Client: A loop histidine sits beside a patch of hydrophobic helix residues on my target, bacteriohemerythrin. What does a nanobody need to bind there?

The target sequence: MEKINWTDKFNIGHPEIDRQHRQLIEMLNRLTGTPDVTTSSETVSDILHNMTQYAQIHFRTEENLLKTVEYPDLKAHKKEHLAYRKKIVDLCKHTMLGFHDVPEELLRYLHDWWSDHILVEDMKYRDFLQS

The starting nanobody: QVQLVESGGGVVQAGGSLRLSCAASGSIDRIFRMAWYRQAPGNVRRLVAAIRGASGVTNYEDSVRGRFTISRDNAENTVSLQMNSLKPEDTAIYYCNVVVLLSRSIGAEESWGQGTQVTVSS

The two are predicted to dock like this:
């Protein structure tokens, strides 16, 4: 699984949003980029736990901003955040993290979801914030 | 925090004109939108007119389109509402509203004025 290479294409143009997006990508890259991602299951569990907690805070903060500015597609955006949370729970139930390796299906979902969400869905609200 | 100072309300005959003004001051990172809302007796507060901070694009409630004009002075962070051809149904408390985008946190801050009464008599 390749790491996500951060480029200027990821920038929304809001300093704090961009900082939080970069931190999420960094957490994902650490999860995928360790030569032995399961040197201990505790280490993998810590990264996944921190990423999950940070994502929830990020989603809540982002949704509050979009509500305050009356972003027209807020409902659709919130549905994507909810779908992510439900899918992560489902993958964790079916793949279990009791082994030394992060399940490949979970890594693939995280990689694809975060890159697509930032590069496609979040860019829609960037244009709205800049108008 | 953003402080808003409103002026220009009063009593006017139908067909007359008033100009409302609102000056924003304080810690203003980036103005996203400045707007006027109104609340008639027994009704909810409703948008009258808005102007976007960056583009200057305006939006109006249908019942005021062509009669009211929103404008802003970027140098003074002031928004004005020119109200022409006033009708008795324009009678309401008019509120200034400003939304500021924060640069040091994910967020926006919405601020309201205290309101100014506009009364249009027949």
């Amino acid at each position: 699984m390749e790491k996500i290479n951060w480029t200027d294409k990821f920038n929304i143009g809001h300093p704090e949003i961009d900082r939080q997006h970069r931190q999420l990508i960094e957490m994902l890259n650490r999860l995928t980029g360790t030569p032995d991602v399961t040197t201990s299951s505790e280490t993998v569990s810590d990264i996944l736990h921190n990423m999950t907690q940070y994502a929830q805070i990020h989603f809540r903060t982002e949704e509050n901003l979009l509500k305050t500015v009356e972003y027209p597609d807020l409902k659709a955006h919130k549905k994507e955040h909810l779908a992510y949370r439900k899918k992560i729970v489902d993958l964790c139930k079916h793949t279990m993290l009791g082994f030394h390796d992060v399940p490949e299906e979970l890594l693939r979902y995280l990689h694809d979801w975060w890159s697509d969400h930032i590069l496609v869905e979040d860019m829609k609200y960037r244009d709205f914030l800049q108008s | 925090q953003v402080q808003l100072v409103e002026s220009g309300g009063g009593v006017v005959q139908a067909g007359g004109s008033l100009r409302l003004s609102c000056a924003a001051s304080g810690s203003i990172d980036r103005i996203f939108r400045m707007a006027w809302y109104r609340q008639a007796p027994g009704n909810v507060r409703r948008l009258v007119a808005a102007i976007r901070g960056a583009s200057g694009v305006t939006n109006y409630e249908d019942s005021v389109r062509g009669r009211f004009t929103i404008s802003r002075d970027n140098a003074e962070n002031t928004v004005s509402l020119q109200m022409n051809s006033l009708k008795p149904e324009d009678t309401a408390i008019y509120y200034c509203n400003v939304v500021v985008l924060l640069s040091r946190s994910i967020g926006a801050e919405e601020s309201w004025g205290q309101g100014t009464q506009v009364t249009v008599s027949s």

Consultant: All structures and binding changes here come from computed predictions of each variant's interface, not from measurements. Numbering is sequential along each chain and follows no antibody scheme. Each trial mutates the best nanobody so far, the parent sequence.

At the start, the binder's F32 rests against target V69, F128 and L129, and its R33 forms a salt bridge with target E70. Binder I106 lies against target E16, I17, Q20, T61 and L65, while the backbone of binder L102 hydrogen-bonds to that histidine, H14.

Client: True or false: S103->T would outperform the parent sequence.

Consultant: True, it is predicted to bind better, and it carries forward. In CDR3, serine grazes target H14, P15 and E16, and threonine only the first two. The contacts don't explain the gain, though a branched side chain might steady the loop.

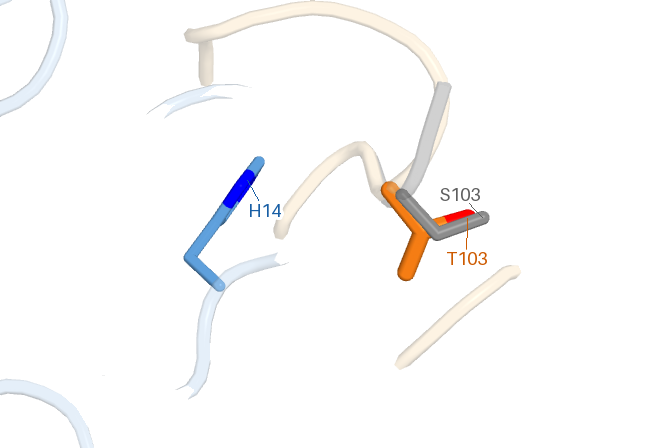
S103->T near target H14, with the old side chain gray, the new one orange and target residues blue. Each close-up shows one of several predicted models, with close polar atoms joined by dashes; the text counts only contacts that most of the models share.

Client: Might V99->I be expected to bind more poorly?

Consultant: No, better binding is expected, so it stays. Valine at this CDR3 position brushes target V69, and isoleucine also reaches T68. The extra carbon plausibly helps close a gap beside that helix.

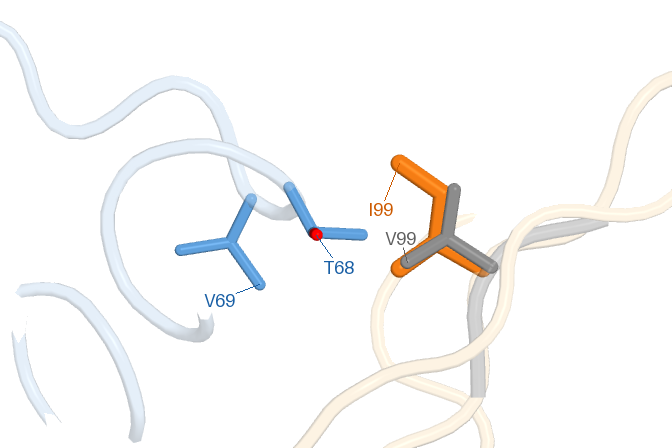
V99->I beside target T68 and V69.

Client: If I skip the combination of R52->H, G107->L and E110->S, do I miss a better binder?

Consultant: Yes, predicted binding improves, and all three join the parent sequence. In CDR3, glycine 107 only skims target L65, whereas leucine settles against H14, E16, I17, T61 and L65. In CDR2, histidine 52 keeps arginine's hydrogen bond and packing with target S131 but loses the bond to F128's backbone. Binder position 110 grazes target T68 either way.

Elsewhere, binder I99 now packs against target V69, binder I106 releases target E16 and I17, and binder S105 loses a backbone hydrogen bond to target H14. Leucine's new packing is a plausible source of the gain, but no mutation is isolated here.

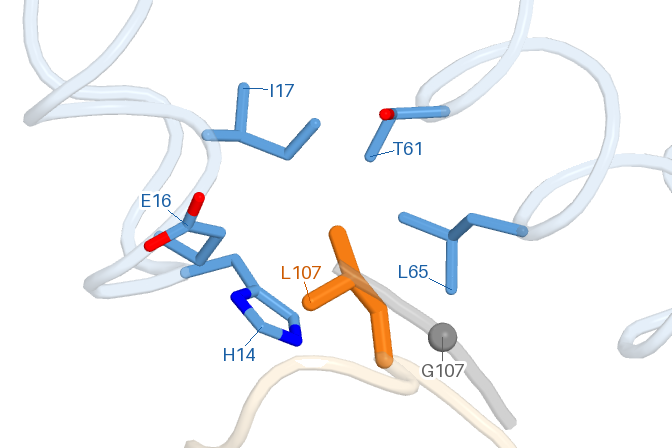
G107->L among target H14, E16, I17, T61 and L65.

Client: Compare the variant carrying F32->T, L101->R and L102->S with the parent sequence. Which binds more tightly?

Consultant: The parent sequence, by a wide predicted margin. The variant has no reliable placement on the target. Threonine removes the CDR1 ring covering target V69, F128 and L129, and arginine puts a charge where CDR3's L101 skirts target L65, V69 and L129. Either could spoil a hydrophobic contact. Binder L102 bonds to target H14 through its backbone, so serine's effect is harder to judge.

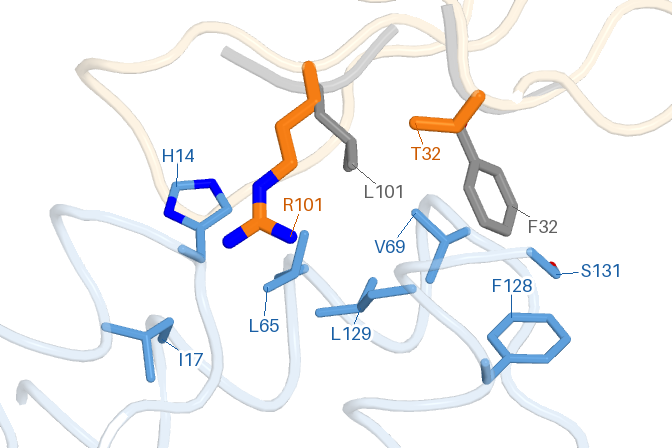
F32->T and L101->R laid onto the parent pose, near target H14, L65, V69, F128 and L129.

Client: Characterise the effect of F32->Y with L107->G.

Consultant: Strongly unfavourable: predicted binding suffers, and no dependable complex emerges. Glycine removes the leucine side chain lying against target I17, L65 and their neighbours, while tyrosine brings a hydroxyl to a nonpolar patch. Both may contribute.

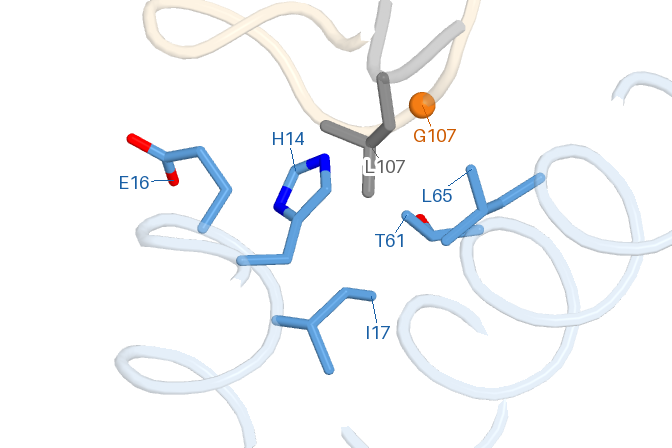
L107->G with target H14, E16, I17, T61 and L65.

Client: What's A54->S likely to do to binding?

Consultant: Likely nothing; the prediction is about level, so the parent sequence stands. Both residues at this CDR2 position form a backbone-to-backbone hydrogen bond with target S131, which presumably leaves the added hydroxyl little to do.

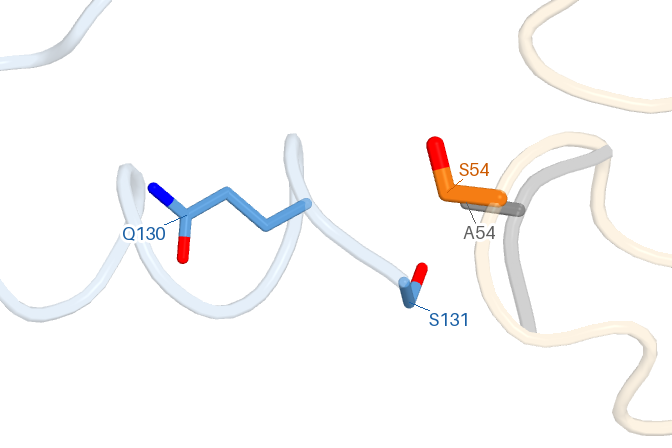
A54->S beside target Q130 and S131.

Client: True or false: F32->W with S110->G would beat the parent sequence.

Consultant: False, it is predicted to bind far worse, with no trustworthy pose. Tryptophan may be too bulky for phenylalanine's place against target V69, F128 and L129. Binder S110 only brushes target T68, but glycine there could loosen CDR3.

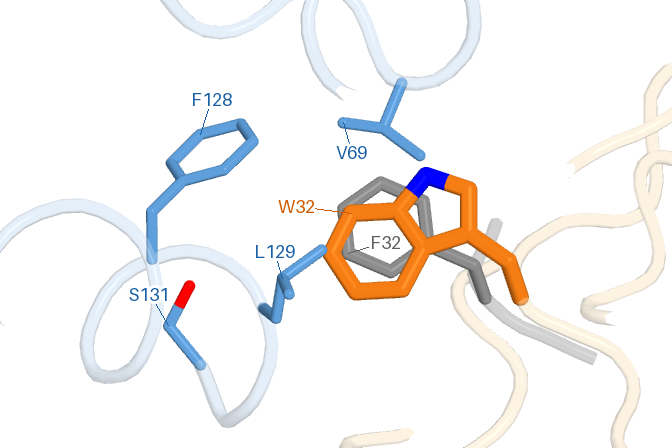
F32->W with target V69, F128, L129 and S131.

Client: Should I expect E109->Y to bind more poorly?

Consultant: Yes, poorer binding is expected. Glutamate and tyrosine at this CDR3 position both make only glancing contact with target T68. The ring gains no packing, and the contacts don't account for the loss.

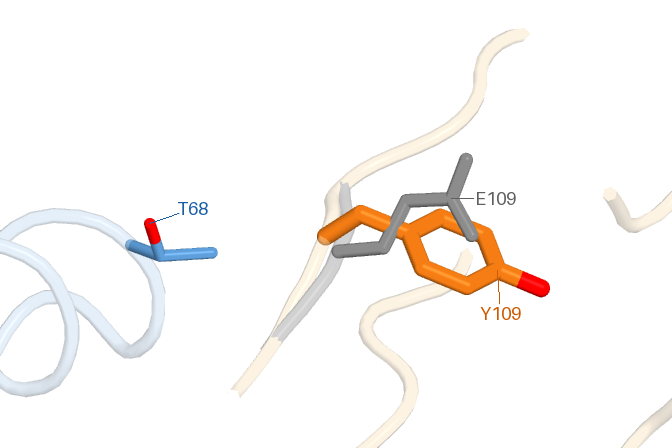
E109->Y near target T68.

Client: Would leaving out H52->V mean missing a better binder?

Consultant: No, drop it; predicted binding declines. Valine still leans on target S131, but its side chain cannot make histidine's hydrogen bond. That suggests the target's terminal serine prefers a polar partner here.

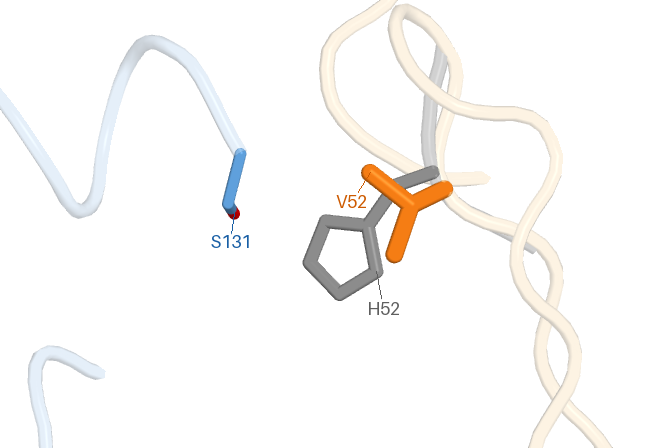
H52->V beside target S131.

Client: Which binds more tightly, the parent sequence or a variant with F32->Q, R33->S and R104->G?

Consultant: The parent sequence, by far, in the prediction. The variant adopts a different pose: its Q32 hydrogen-bonds and packs with target D116, and its S33 bonds to target R108 and D112. Gone are the aromatic packing, the salt bridge to target E70 and binder R104's light touch on target E16. The new hydrogen bonds apparently don't make up for these losses.

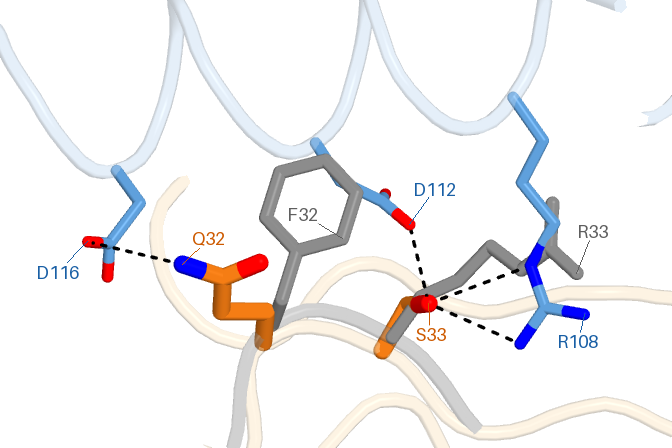
F32->Q and R33->S near target R108, D112 and D116, with the parent binder laid onto the new pose.

Client: How would you characterise R30->V, F32->V and E109->L together?

Consultant: Very unfavourable for modelled binding, and the pose becomes uncertain. In CDR1, valine cannot reproduce R30's hydrogen bond to the backbone of target L129, and it offers less surface than F32's ring. Binder position 109 starts with only a faint contact to target T68. The three effects can't be separated.

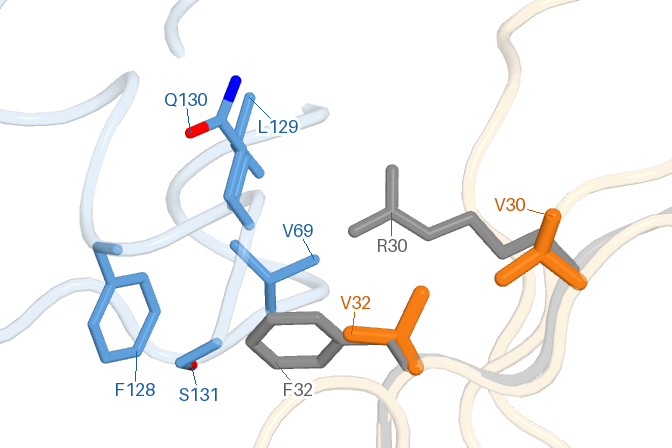
F32->V and R30->V laid onto the parent pose, near target V69, F128, L129, Q130 and S131.

Client: What are V57->T and S105->G likely to do?

Consultant: Likely enhance binding, the prediction says, and both carry forward. Neither position 57 in CDR2 nor 105 in CDR3 touches the target consistently, before or after, so contacts offer no explanation. Glycine might let the loop turn with less strain.

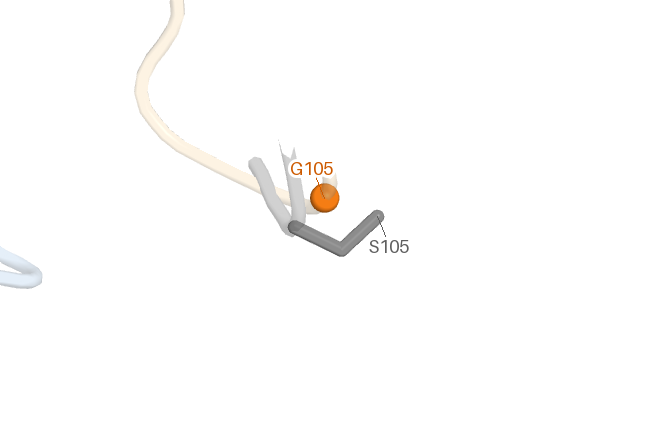
S105->G, with no target residue close enough to draw.

Client: True or false: L107->P with A108->M would outperform this parent sequence.

Consultant: False, it is expected to fall far short, and no convincing pose appears. Proline restricts the backbone and lacks leucine's reach toward target I17 and L65. Methionine may crowd target T68, where the small CDR3 alanine rests.

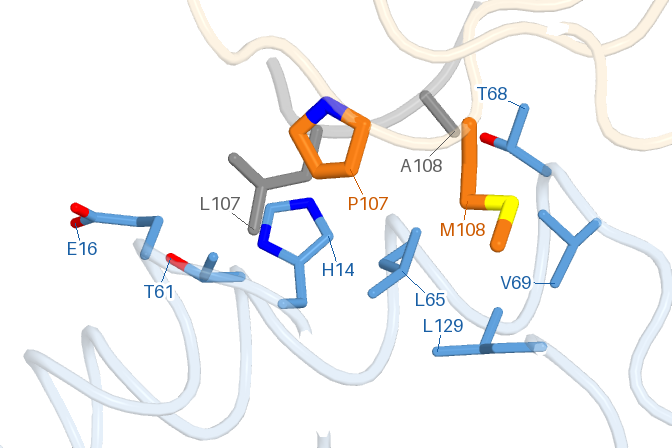
L107->P and A108->M laid onto the parent pose, near target H14, E16, T61, L65 and T68.

Client: Might L107->F with A108->G bind more poorly?

Consultant: Yes, much poorer binding is predicted. Phenylalanine still meets target H14, E16 and T61 but loses I17 and L65, the most hydrophobic of leucine's partners. Glycine trades alanine's packing on target T68 for slight contact with L65 and T68. A flat ring may fit badly, though the missing methyl could matter too.

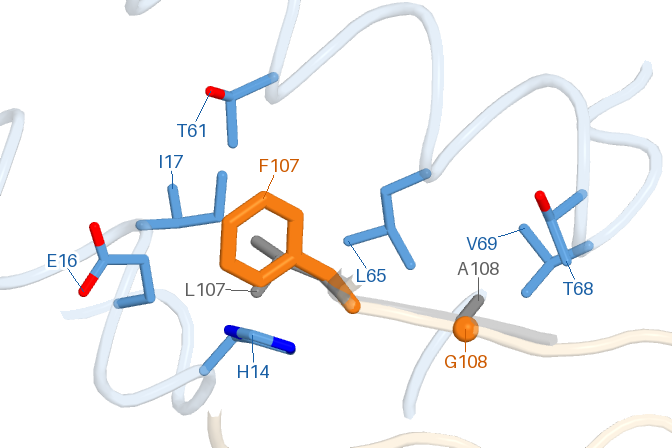
L107->F and A108->G with target H14, E16, I17, T61, L65 and T68.

Client: Suppose I drop L107->I. Am I missing a better binder?

Consultant: No, computed binding declines. Isoleucine packs against the same five target residues and even adds a backbone hydrogen bond to H14, so the contacts don't explain it. Branching nearer the backbone may suit this spot less well.

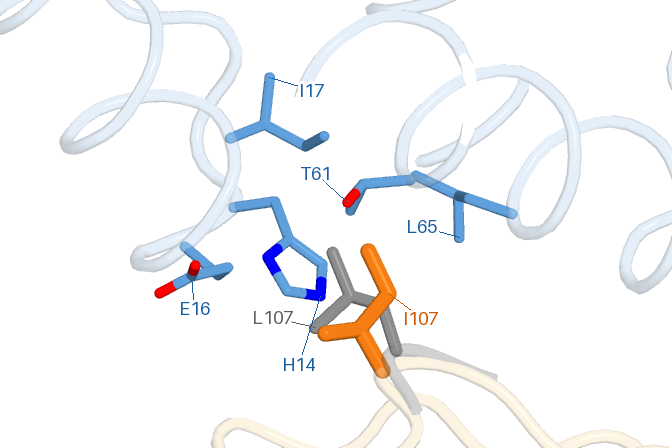
L107->I among target H14, E16, I17, T61 and L65.

Client: Compare R30->N plus S110->A with the parent sequence. Which binds more tightly?

Consultant: The parent sequence is predicted to. The shorter asparagine loses arginine's hydrogen bond to the backbone of target L129, while binder position 110 still grazes target T68. Binder Y37 gains a hydrogen bond to target E70, seemingly too little to compensate. Losing arginine is the likelier cause, though this trial doesn't isolate it.

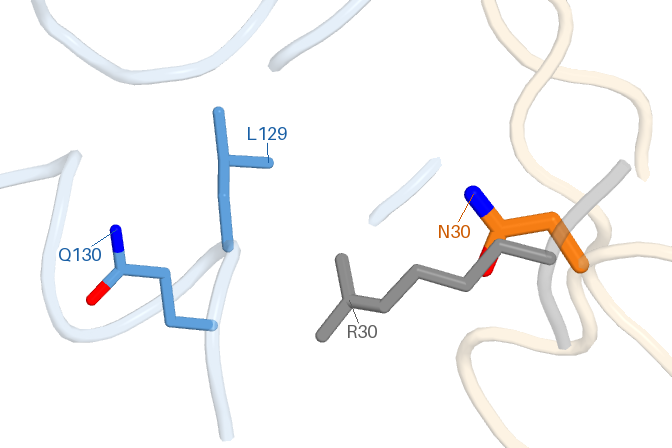
R30->N near target L129 and Q130.

Client: Which design comes out best overall?

Consultant: The one carrying R52->H, V57->T, V99->I, S103->T, S105->G, G107->L and E110->S. It is predicted to bind far better than the starting nanobody, with a confidently modelled interface.

Its sequence: QVQLVESGGGVVQAGGSLRLSCAASGSIDRIFRMAWYRQAPGNVRRLVAAIHGASGTTNYEDSVRGRFTISRDNAENTVSLQMNSLKPEDTAIYYCNVIVLLTRGILAESSWGQGTQVTVSS

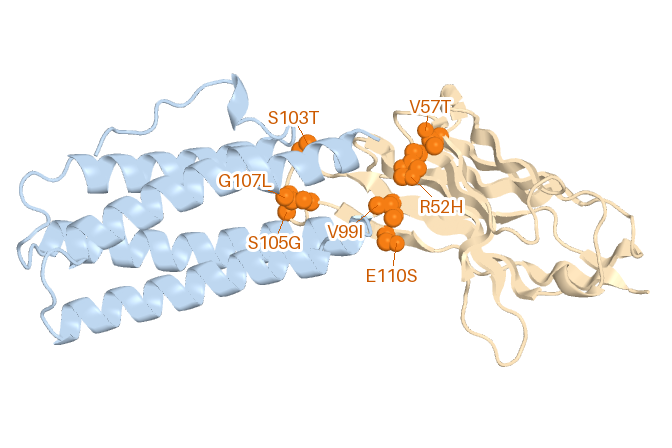
The final complex, with the target pale blue, the binder pale orange and side chains that differ from the start as orange spheres.

Client: So what does this target want from a binder?

Consultant: The predictions favor two well-fitted hydrophobic contacts: binder F32 on target V69, F128 and L129, and binder L107 among target H14, E16, I17, T61 and L65. Binder I99 and the small A108 extend that packing over target V69 and T68.

Around these, they favor polar partners: binder R30 reaching the backbone of target L129, binder R33 pairing with target E70, and a hydrogen-bonding side chain such as H52 at target S131. The binder's backbone adds bonds from A54 and S55 to target S131, and from L102 to target H14.

They argue against valine at binder position 52, tyrosine at 109 and replacing L107, even with isoleucine. Every variant lacking F32 also fares far worse, although each carries other mutations, so keeping that ring is the cautious choice.